Biochemist: A proline stands out in this site, the second of a pair in a loop of the target, a bacterial HxlR family transcriptional regulator.

The target is: MTSNPPVWNVMLDTCPSRTSLARIANKWTAMIVIALSEGPARFGTVRHAVGGISGKVLASTLRDLERDGILTRTAFDEMPPRVEYELTPLGQTLREPLMALGLWAEQHIEEVLGARDAFDDRRSDETGSTPESEKLPRRGL

The starting minibinder is: SIEEKLRAFLEKYVDIDYDDIPEENLSITLEDDGGAYVEITFDGKDYTFNYDVDYGNFVLLWKN

Folding the sequences together gives this model.
């Protein structure tokens, strides 16, 4: 049997590429990659740029991204020691796809919210929250 | 052992006595790889540290 490279397919439940896809689908991942796009940054700089993330979630997400080779962490012998995070060449390949997803979200959010509101309004009407008014004829005068 | 390392780090780099930190102001979360995430509030200041296994010591992540 030749040692041909495997053919990876995210549509297969056994394909390990699903784990990478799941990680990059995390909203924090997109924002962290964008925050690191301009070069190395300290933890506090990334936390400030990614509004709403907790320190604990940021630290665990950065560790997961480091484990997958998307970024590196470099410690510096200062007083006290400090750390910087930087995208690897692999991590840099994620800039464009993640920026495209972010732009899609920004460009379409009003349409998405409108659809959500319409859905919620239909559910309110269909549940019959209005008493006896359901008897009003909908057809012609 | 993580506590021993934290105690030494705080004394050397931050001038904080570990034993002076109230329990409610210290949070240590152990990581699967032997690392740790630490939050401390002391003297009205908030500190965030990480034990970096590859570096072999704590590093300051953030301080306000």
């Amino acid at each position: 049997m030749t040692s041909n490279p495997p053919v990876w397919n995210v549509m297969l439940d056994t394909c390990p590429s699903r784990t990478s896809l799941a990680r990059i689908a995390n909203k924090w991942t997109a924002m962290i990659v964008i925050a690191l796009s301009e070069g190395p940054a300290r933890f506090g700089t990334v936390r400030h740029a990614v509004g709403g993330i907790s320190g604990k979630v940021l630290a665990s997400t950065l560790r997961d991204l480091e484990r997958d080779g998307i970024l590196t962490r470099t410690a510096f012998d200062e007083m006290p020691p400090r750390v910087e995070y930087e995208l690897t060449p692999l991590g840099q390949t994620l800039r464009e796809p993640l920026m495209a997803l972010g732009l899609w979200a920004e460009q379409h959010i009003e349409e998405v919210l409108g659809a959500r509101d319409a859905f919620d309004d239909r559910r309110s009407d269909e549940t019959g929250s209005t008493p006896e008014s359901e008897k009003l004829p909908r057809r012609g005068l | 052992s993580i506590e021993e390392k934290l105690r030494a780090f705080l004394e050397k780099y931050v001038d904080i006595d570990y034993d002076d930190i109230p329990e409610e102001n210290l949070s240590i979360t152990l990581e699967d790889d032997g690392g740790a995430y630490v939050e401390i509030t002391f003297d009205g200041k908030d500190y965030t540290f990480n034990y970096d296994v590859d570096y072999g010591n704590f590093v300051l992540l953030w301080k306000n």

Structural biologist: That is target Pro81, which the binder meets with a helix, a loop and a strand. All structures and binding effects here are predicted; none are measured.

Biochemist: Compare p.Tyr13Leu/p.Glu31Asp with the starting binder: which binds more tightly?

Structural biologist: The starting binder, as predicted. In the first helix, Leu13 keeps target Met79 and Pro81 but loses Pro80. Asp31, on the first strand, gains a salt bridge to target Arg63. The lost ring may outweigh that, though neither edit is isolated.

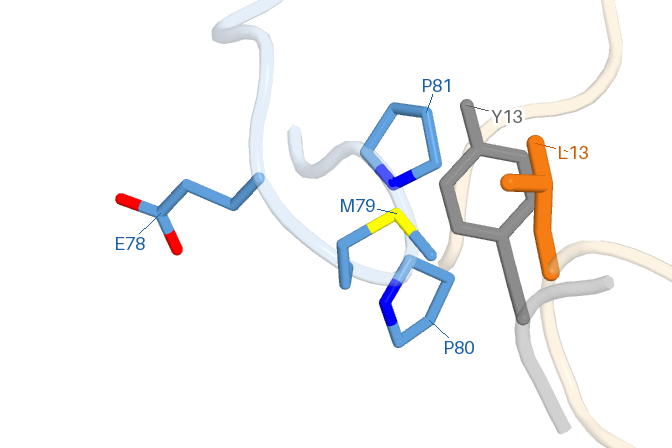
The p.Tyr13Leu edit beside target Met79, Pro80 and Pro81, with the old side chain gray, the new orange and the target blue. In every panel, a dashed line is a polar contact in that particular model; the discussion ignores those that don't recur across predictions.

Biochemist: Does p.Asn50Leu strengthen the hold?

Structural biologist: Yes, predicted binding strengthens, making this the running best. On the third strand, a hydrogen bond to target Arg73 gives way to packing, probably because arginine's long side chain also offers nonpolar surface.

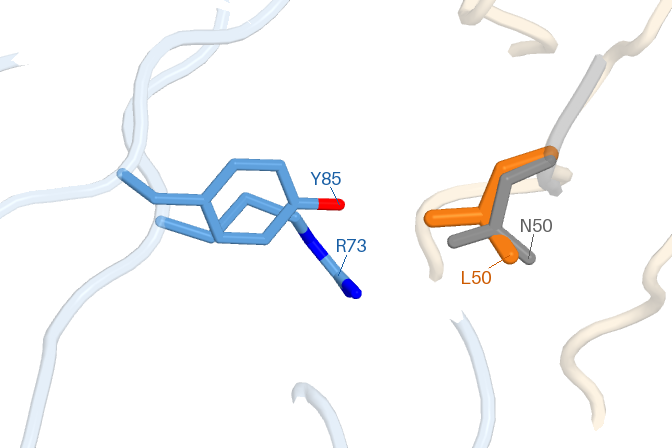
The p.Asn50Leu edit beside target Arg73 and Tyr85.

Biochemist: True or false: p.Tyr55Phe outperforms the running best.

Structural biologist: False, the predictions roughly tie, so Tyr55 stays. This loop ring rests against target Ala75, Asp77 and Pro81 either way. The lost hydrogen bond to Asp77 seems dispensable.

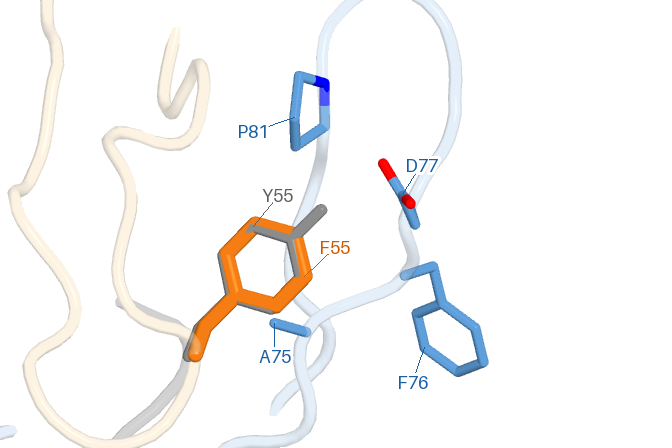
The p.Tyr55Phe edit beside target Ala75, Asp77 and Pro81.

Biochemist: Does p.Leu61Phe make a better or a worse binder?

Structural biologist: A far worse one in the model, with no reliable placement on the target. Leu61, on the fourth strand, nestles against target Phe43, where a rigid ring may not fit.

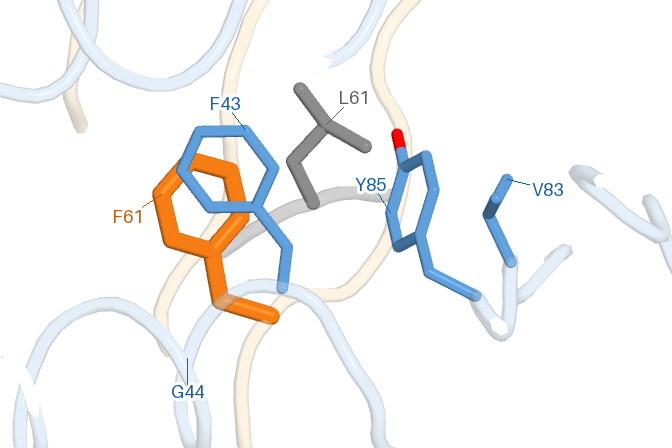
The p.Leu61Phe edit beside target Phe43, Val83 and Tyr85.

Biochemist: Which binds more tightly, p.Glu31Asp/p.Phe58Leu/p.Leu60Phe or the running best?

Structural biologist: The running best, by a wide predicted margin. There, Glu31 pairs with target Arg63, Phe58 grazes Pro81, and Leu60 lies against Pro80 while bonding backbone to backbone with Pro81. The variant's position is too uncertain to reveal a culprit.

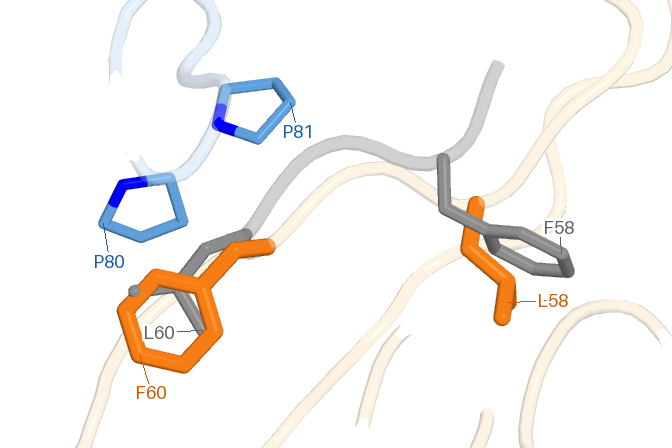
The p.Leu60Phe and p.Phe58Leu edits beside target Pro80 and Pro81.

Biochemist: Does p.Phe9Trp/p.Tyr37Lys/p.Phe58Tyr strengthen binding?

Structural biologist: No, predicted binding gets much weaker, without a dependable arrangement. Phe9 and Phe58 border target Pro81. Tyr37, on the second strand, covers target Gly55, Lys56 and Ala59 and hydrogen-bonds to the backbone there. Swapping it for a positive charge near Lys56 is one plausible cause.

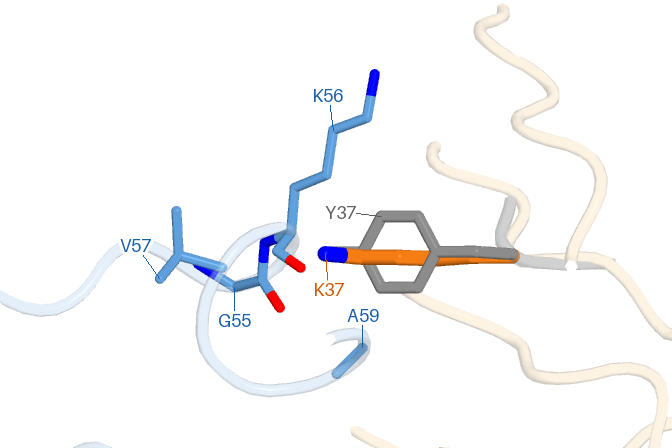
The p.Tyr37Lys edit, laid onto the earlier pose, beside target Gly55, Lys56 and Ala59.

Biochemist: True or false: p.Asp32Asn/p.Tyr55Trp/p.Leu61Lys beats the running best.

Structural biologist: False, it is predicted to fall far behind and docks unconvincingly. The edits remove the charge Asp32 offers target Arg63, enlarge the ring by Pro81 and put a charge against Phe43. Any could contribute.

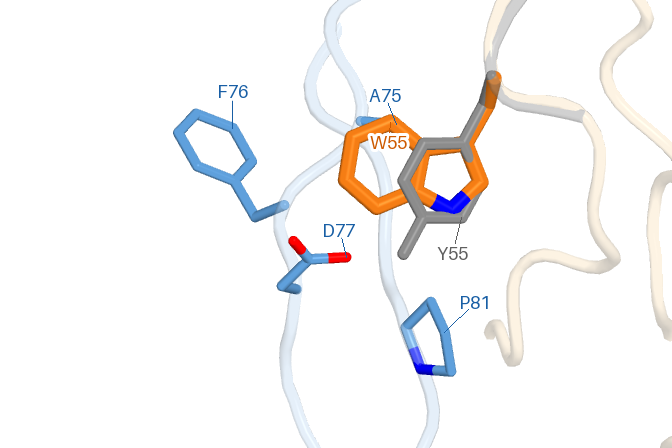
The p.Tyr55Trp edit, laid onto the earlier pose, beside target Ala75, Asp77 and Pro81.

Biochemist: Is p.Glu31Pro/p.Tyr55Gly better or worse?

Structural biologist: Much worse by prediction, with no trustworthy complex. Proline cannot salt-bridge to target Arg63 and may distort the strand, while glycine leaves no ring to cover Ala75, Asp77 and Pro81.

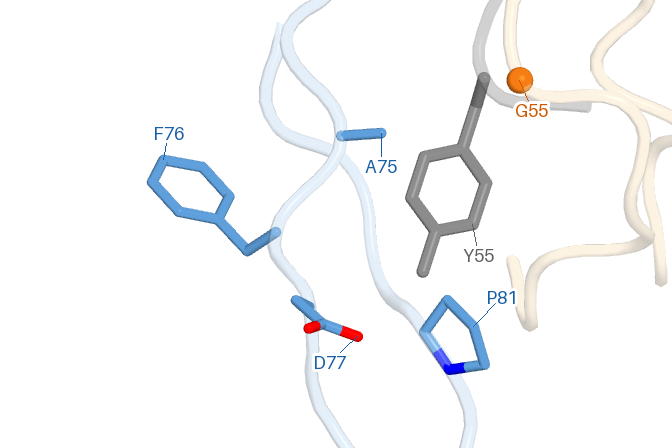
The p.Tyr55Gly edit beside target Ala75, Asp77 and Pro81.

Biochemist: Compare p.Thr29Glu/p.Val59Ala with the running best: which holds tighter?

Structural biologist: The running best is expected to, by far; the variant has no convincing placement. Thr29, on the first strand, touches target Lys56, which ought to welcome an acid. I therefore suspect shrinking Val59, which contacts target Pro81, Arg82 and Val83, but the edits aren't separated.

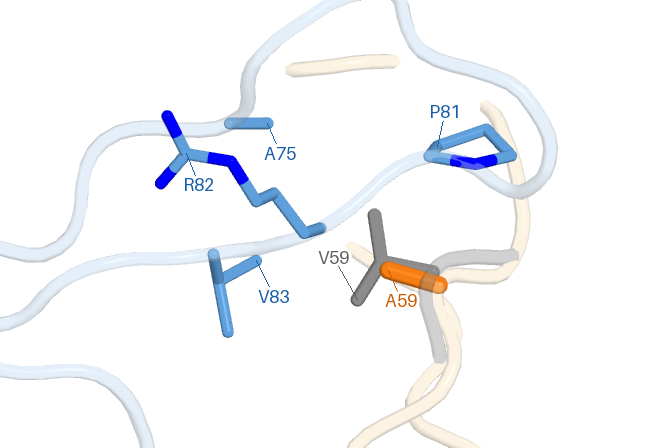
The p.Val59Ala edit beside target Pro81, Arg82 and Val83.

Biochemist: Does p.Thr29Gln/p.Glu31Tyr/p.Tyr55Phe tighten the hold?

Structural biologist: Yes, in the model, and all three carry forward. Gln29 still touches target Lys56, Tyr31 leans on Arg63 without the salt bridge, and Phe55 keeps its packing but not the Asp77 hydrogen bond. Since p.Tyr55Phe alone ties, the gain probably involves the strand edits, perhaps through broader packing.

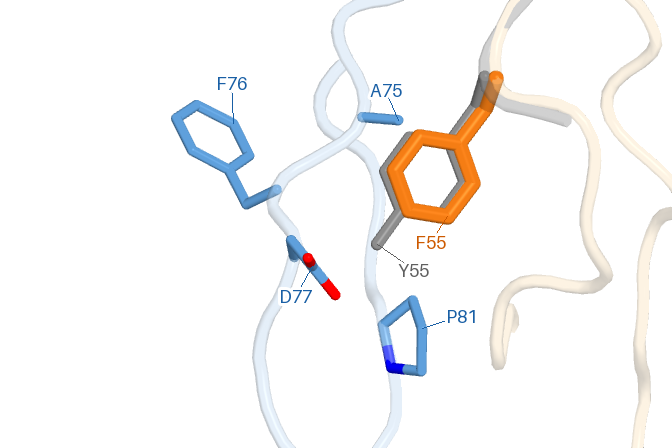
The p.Tyr55Phe edit beside target Ala75, Asp77 and Pro81.

Biochemist: True or false: p.Leu61Ile outperforms the running best.

Structural biologist: False, it is predicted to underperform badly. Isoleucine still meets target Phe43, so contacts don't explain the drop. With phenylalanine also losing here, I infer that leucine's exact shape matters.

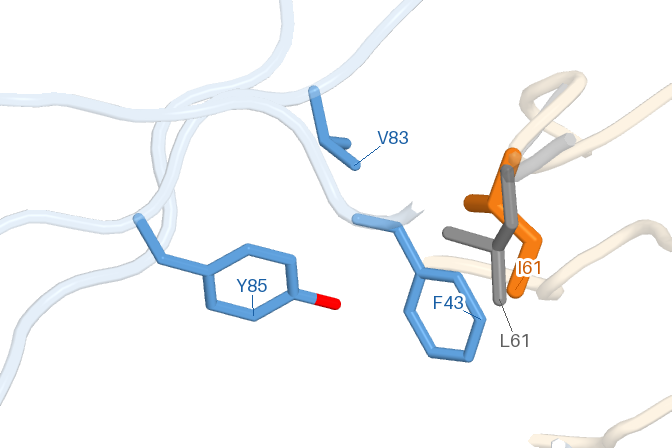
The p.Leu61Ile edit beside target Phe43, Val83 and Tyr85.

Biochemist: Better or worse with p.Glu39Asn/p.Trp62His?

Structural biologist: Far worse, as computed. Glu39, on the second strand, brushes target Gly55 and Lys56, whereas Asn39 makes no lasting contact. Trp62 rests on target Gly44; His62 only skims Phe43, Gly44 and Arg47. Both contacts loosen, and either could matter.

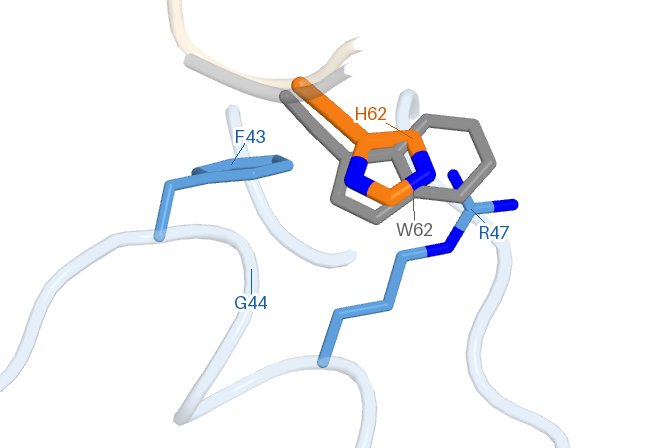
The p.Trp62His edit beside target Phe43, Gly44 and Arg47.

Biochemist: Which binds more tightly, p.Gln29Asp/p.Trp62Thr or the running best?

Structural biologist: The variant is predicted to, and it becomes the running best. Asp29 adds a salt bridge to target Lys56, and Thr62 sits against Phe43 instead of Gly44. Binder Tyr37 loses its hydrogen bond to the Gly55 backbone. Either new contact could more than repay that.

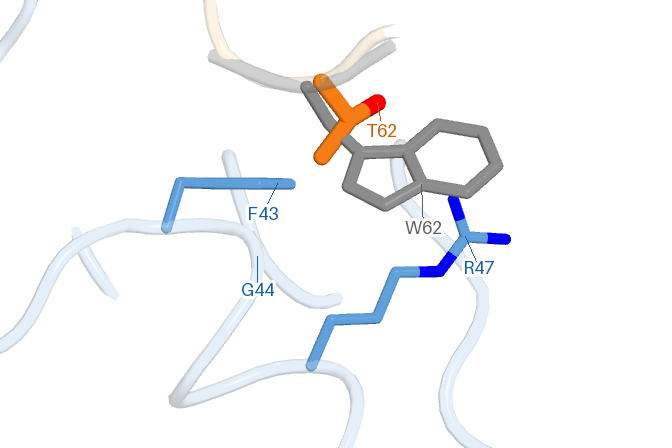
The p.Trp62Thr edit beside target Phe43, Gly44 and Arg47.

Biochemist: Does p.Tyr13Arg/p.Asp29Tyr strengthen binding?

Structural biologist: No, modelled binding weakens sharply. Arg13 gains a salt bridge to target Asp77 and a hydrogen bond to the Glu78 backbone, but abandons Pro80, as Leu13 does. Tyr29 touches target Lys56 without the salt bridge. The new polar bonds apparently cannot cover those losses.

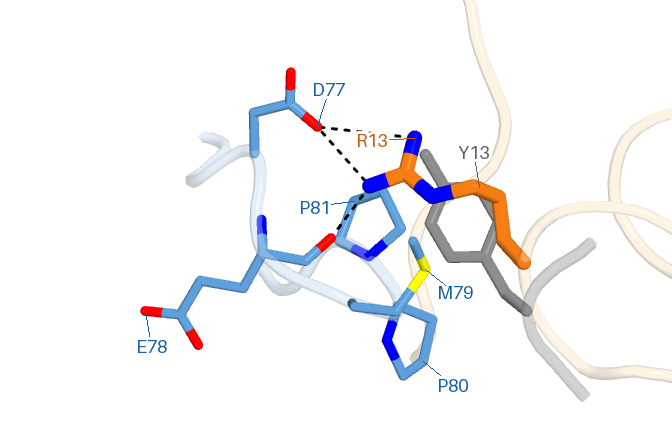
The p.Tyr13Arg edit beside target Asp77, Glu78, Met79, Pro80 and Pro81.

Biochemist: True or false: p.Asp54Asn/p.Leu60Met/p.Leu61Met beats the running best.

Structural biologist: False, it trails far behind in the predictions. Asn54 removes a loop charge near the similarly charged target Glu66, both methionines keep the leucines' contacts, and binder Phe55 gains target Phe76. None of that explains the loss, though position 61 is already sensitive to substitution.

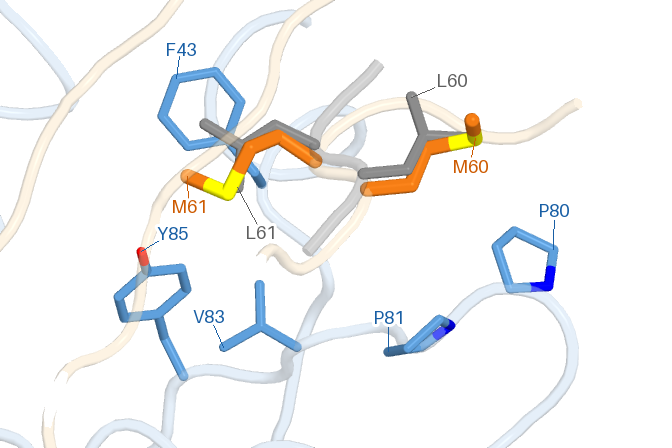
The p.Leu60Met and p.Leu61Met edits beside target Phe43, Pro80 and Pro81.

Biochemist: Does p.Asp52Asn/p.Leu60Ala make a better or a worse binder?

Structural biologist: A much worse one, the model says. Asp52, on the third strand, salt-bridges to target Arg73, which Asn52 hardly reaches. Ala60 keeps the Pro80 contact and Pro81 backbone bond. Elsewhere, binder Tyr37 loses its Lys56 hydrogen bond, Thr62 leaves Phe43, and Lys63 approaches the likewise positive target Arg42. The lost salt bridge is a likely contributor, though not isolated.

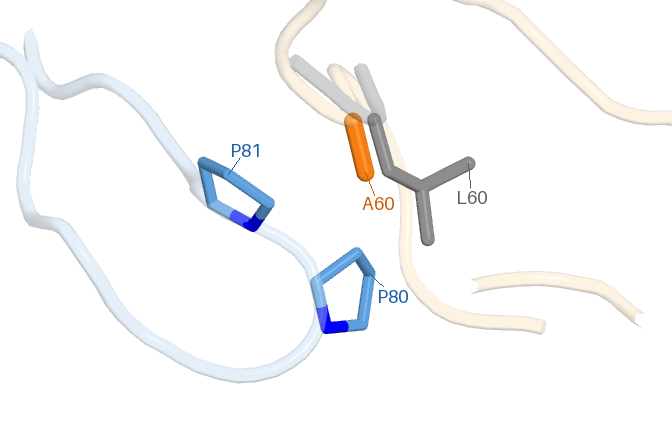
The p.Leu60Ala edit beside target Pro80 and Pro81.

Biochemist: Which design is best overall?

Structural biologist: The one carrying p.Thr29Asp/p.Glu31Tyr/p.Asn50Leu/p.Tyr55Phe/p.Trp62Thr. It is predicted to bind far better than the start, with a confidently modelled interface.

Its sequence is: SIEEKLRAFLEKYVDIDYDDIPEENLSIDLYDDGGAYVEITFDGKDYTFLYDVDFGNFVLLTKN

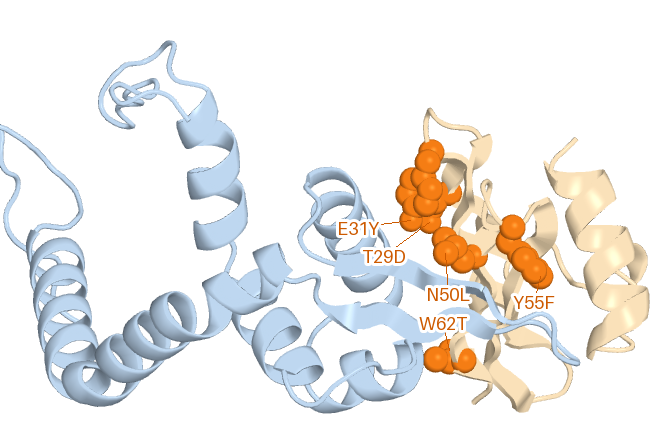
The final complex, target pale blue and binder pale orange, with side chains that differ from the start as orange spheres.

Biochemist: What does this target want from a binder?

Structural biologist: The predictions favor nonpolar cover around its proline loop: rings at binder positions 9, 13 and 55, with Val59 and Leu60 alongside and a backbone bond to Pro81. Target Phe43 suits Leu61, with Thr62 beside it, and binder Tyr37 lies across the helix at Gly55 to Ala59.

For the target's basic residues, they favor acids combined with packing: Asp29 at Lys56; Asp32, Asp33 and Tyr31 at Arg63; Asp52 and Leu50 at Arg73. Of the retained edits, only Leu50 shows a gain on its own.

The clearest thing to avoid is replacing Leu61, even with isoleucine. Less certainly, since those edits come in groups, avoid losing the rings at 13, 37 and 55, shrinking Val59 or neutralizing Asp52. An extra salt bridge does not guarantee a better prediction.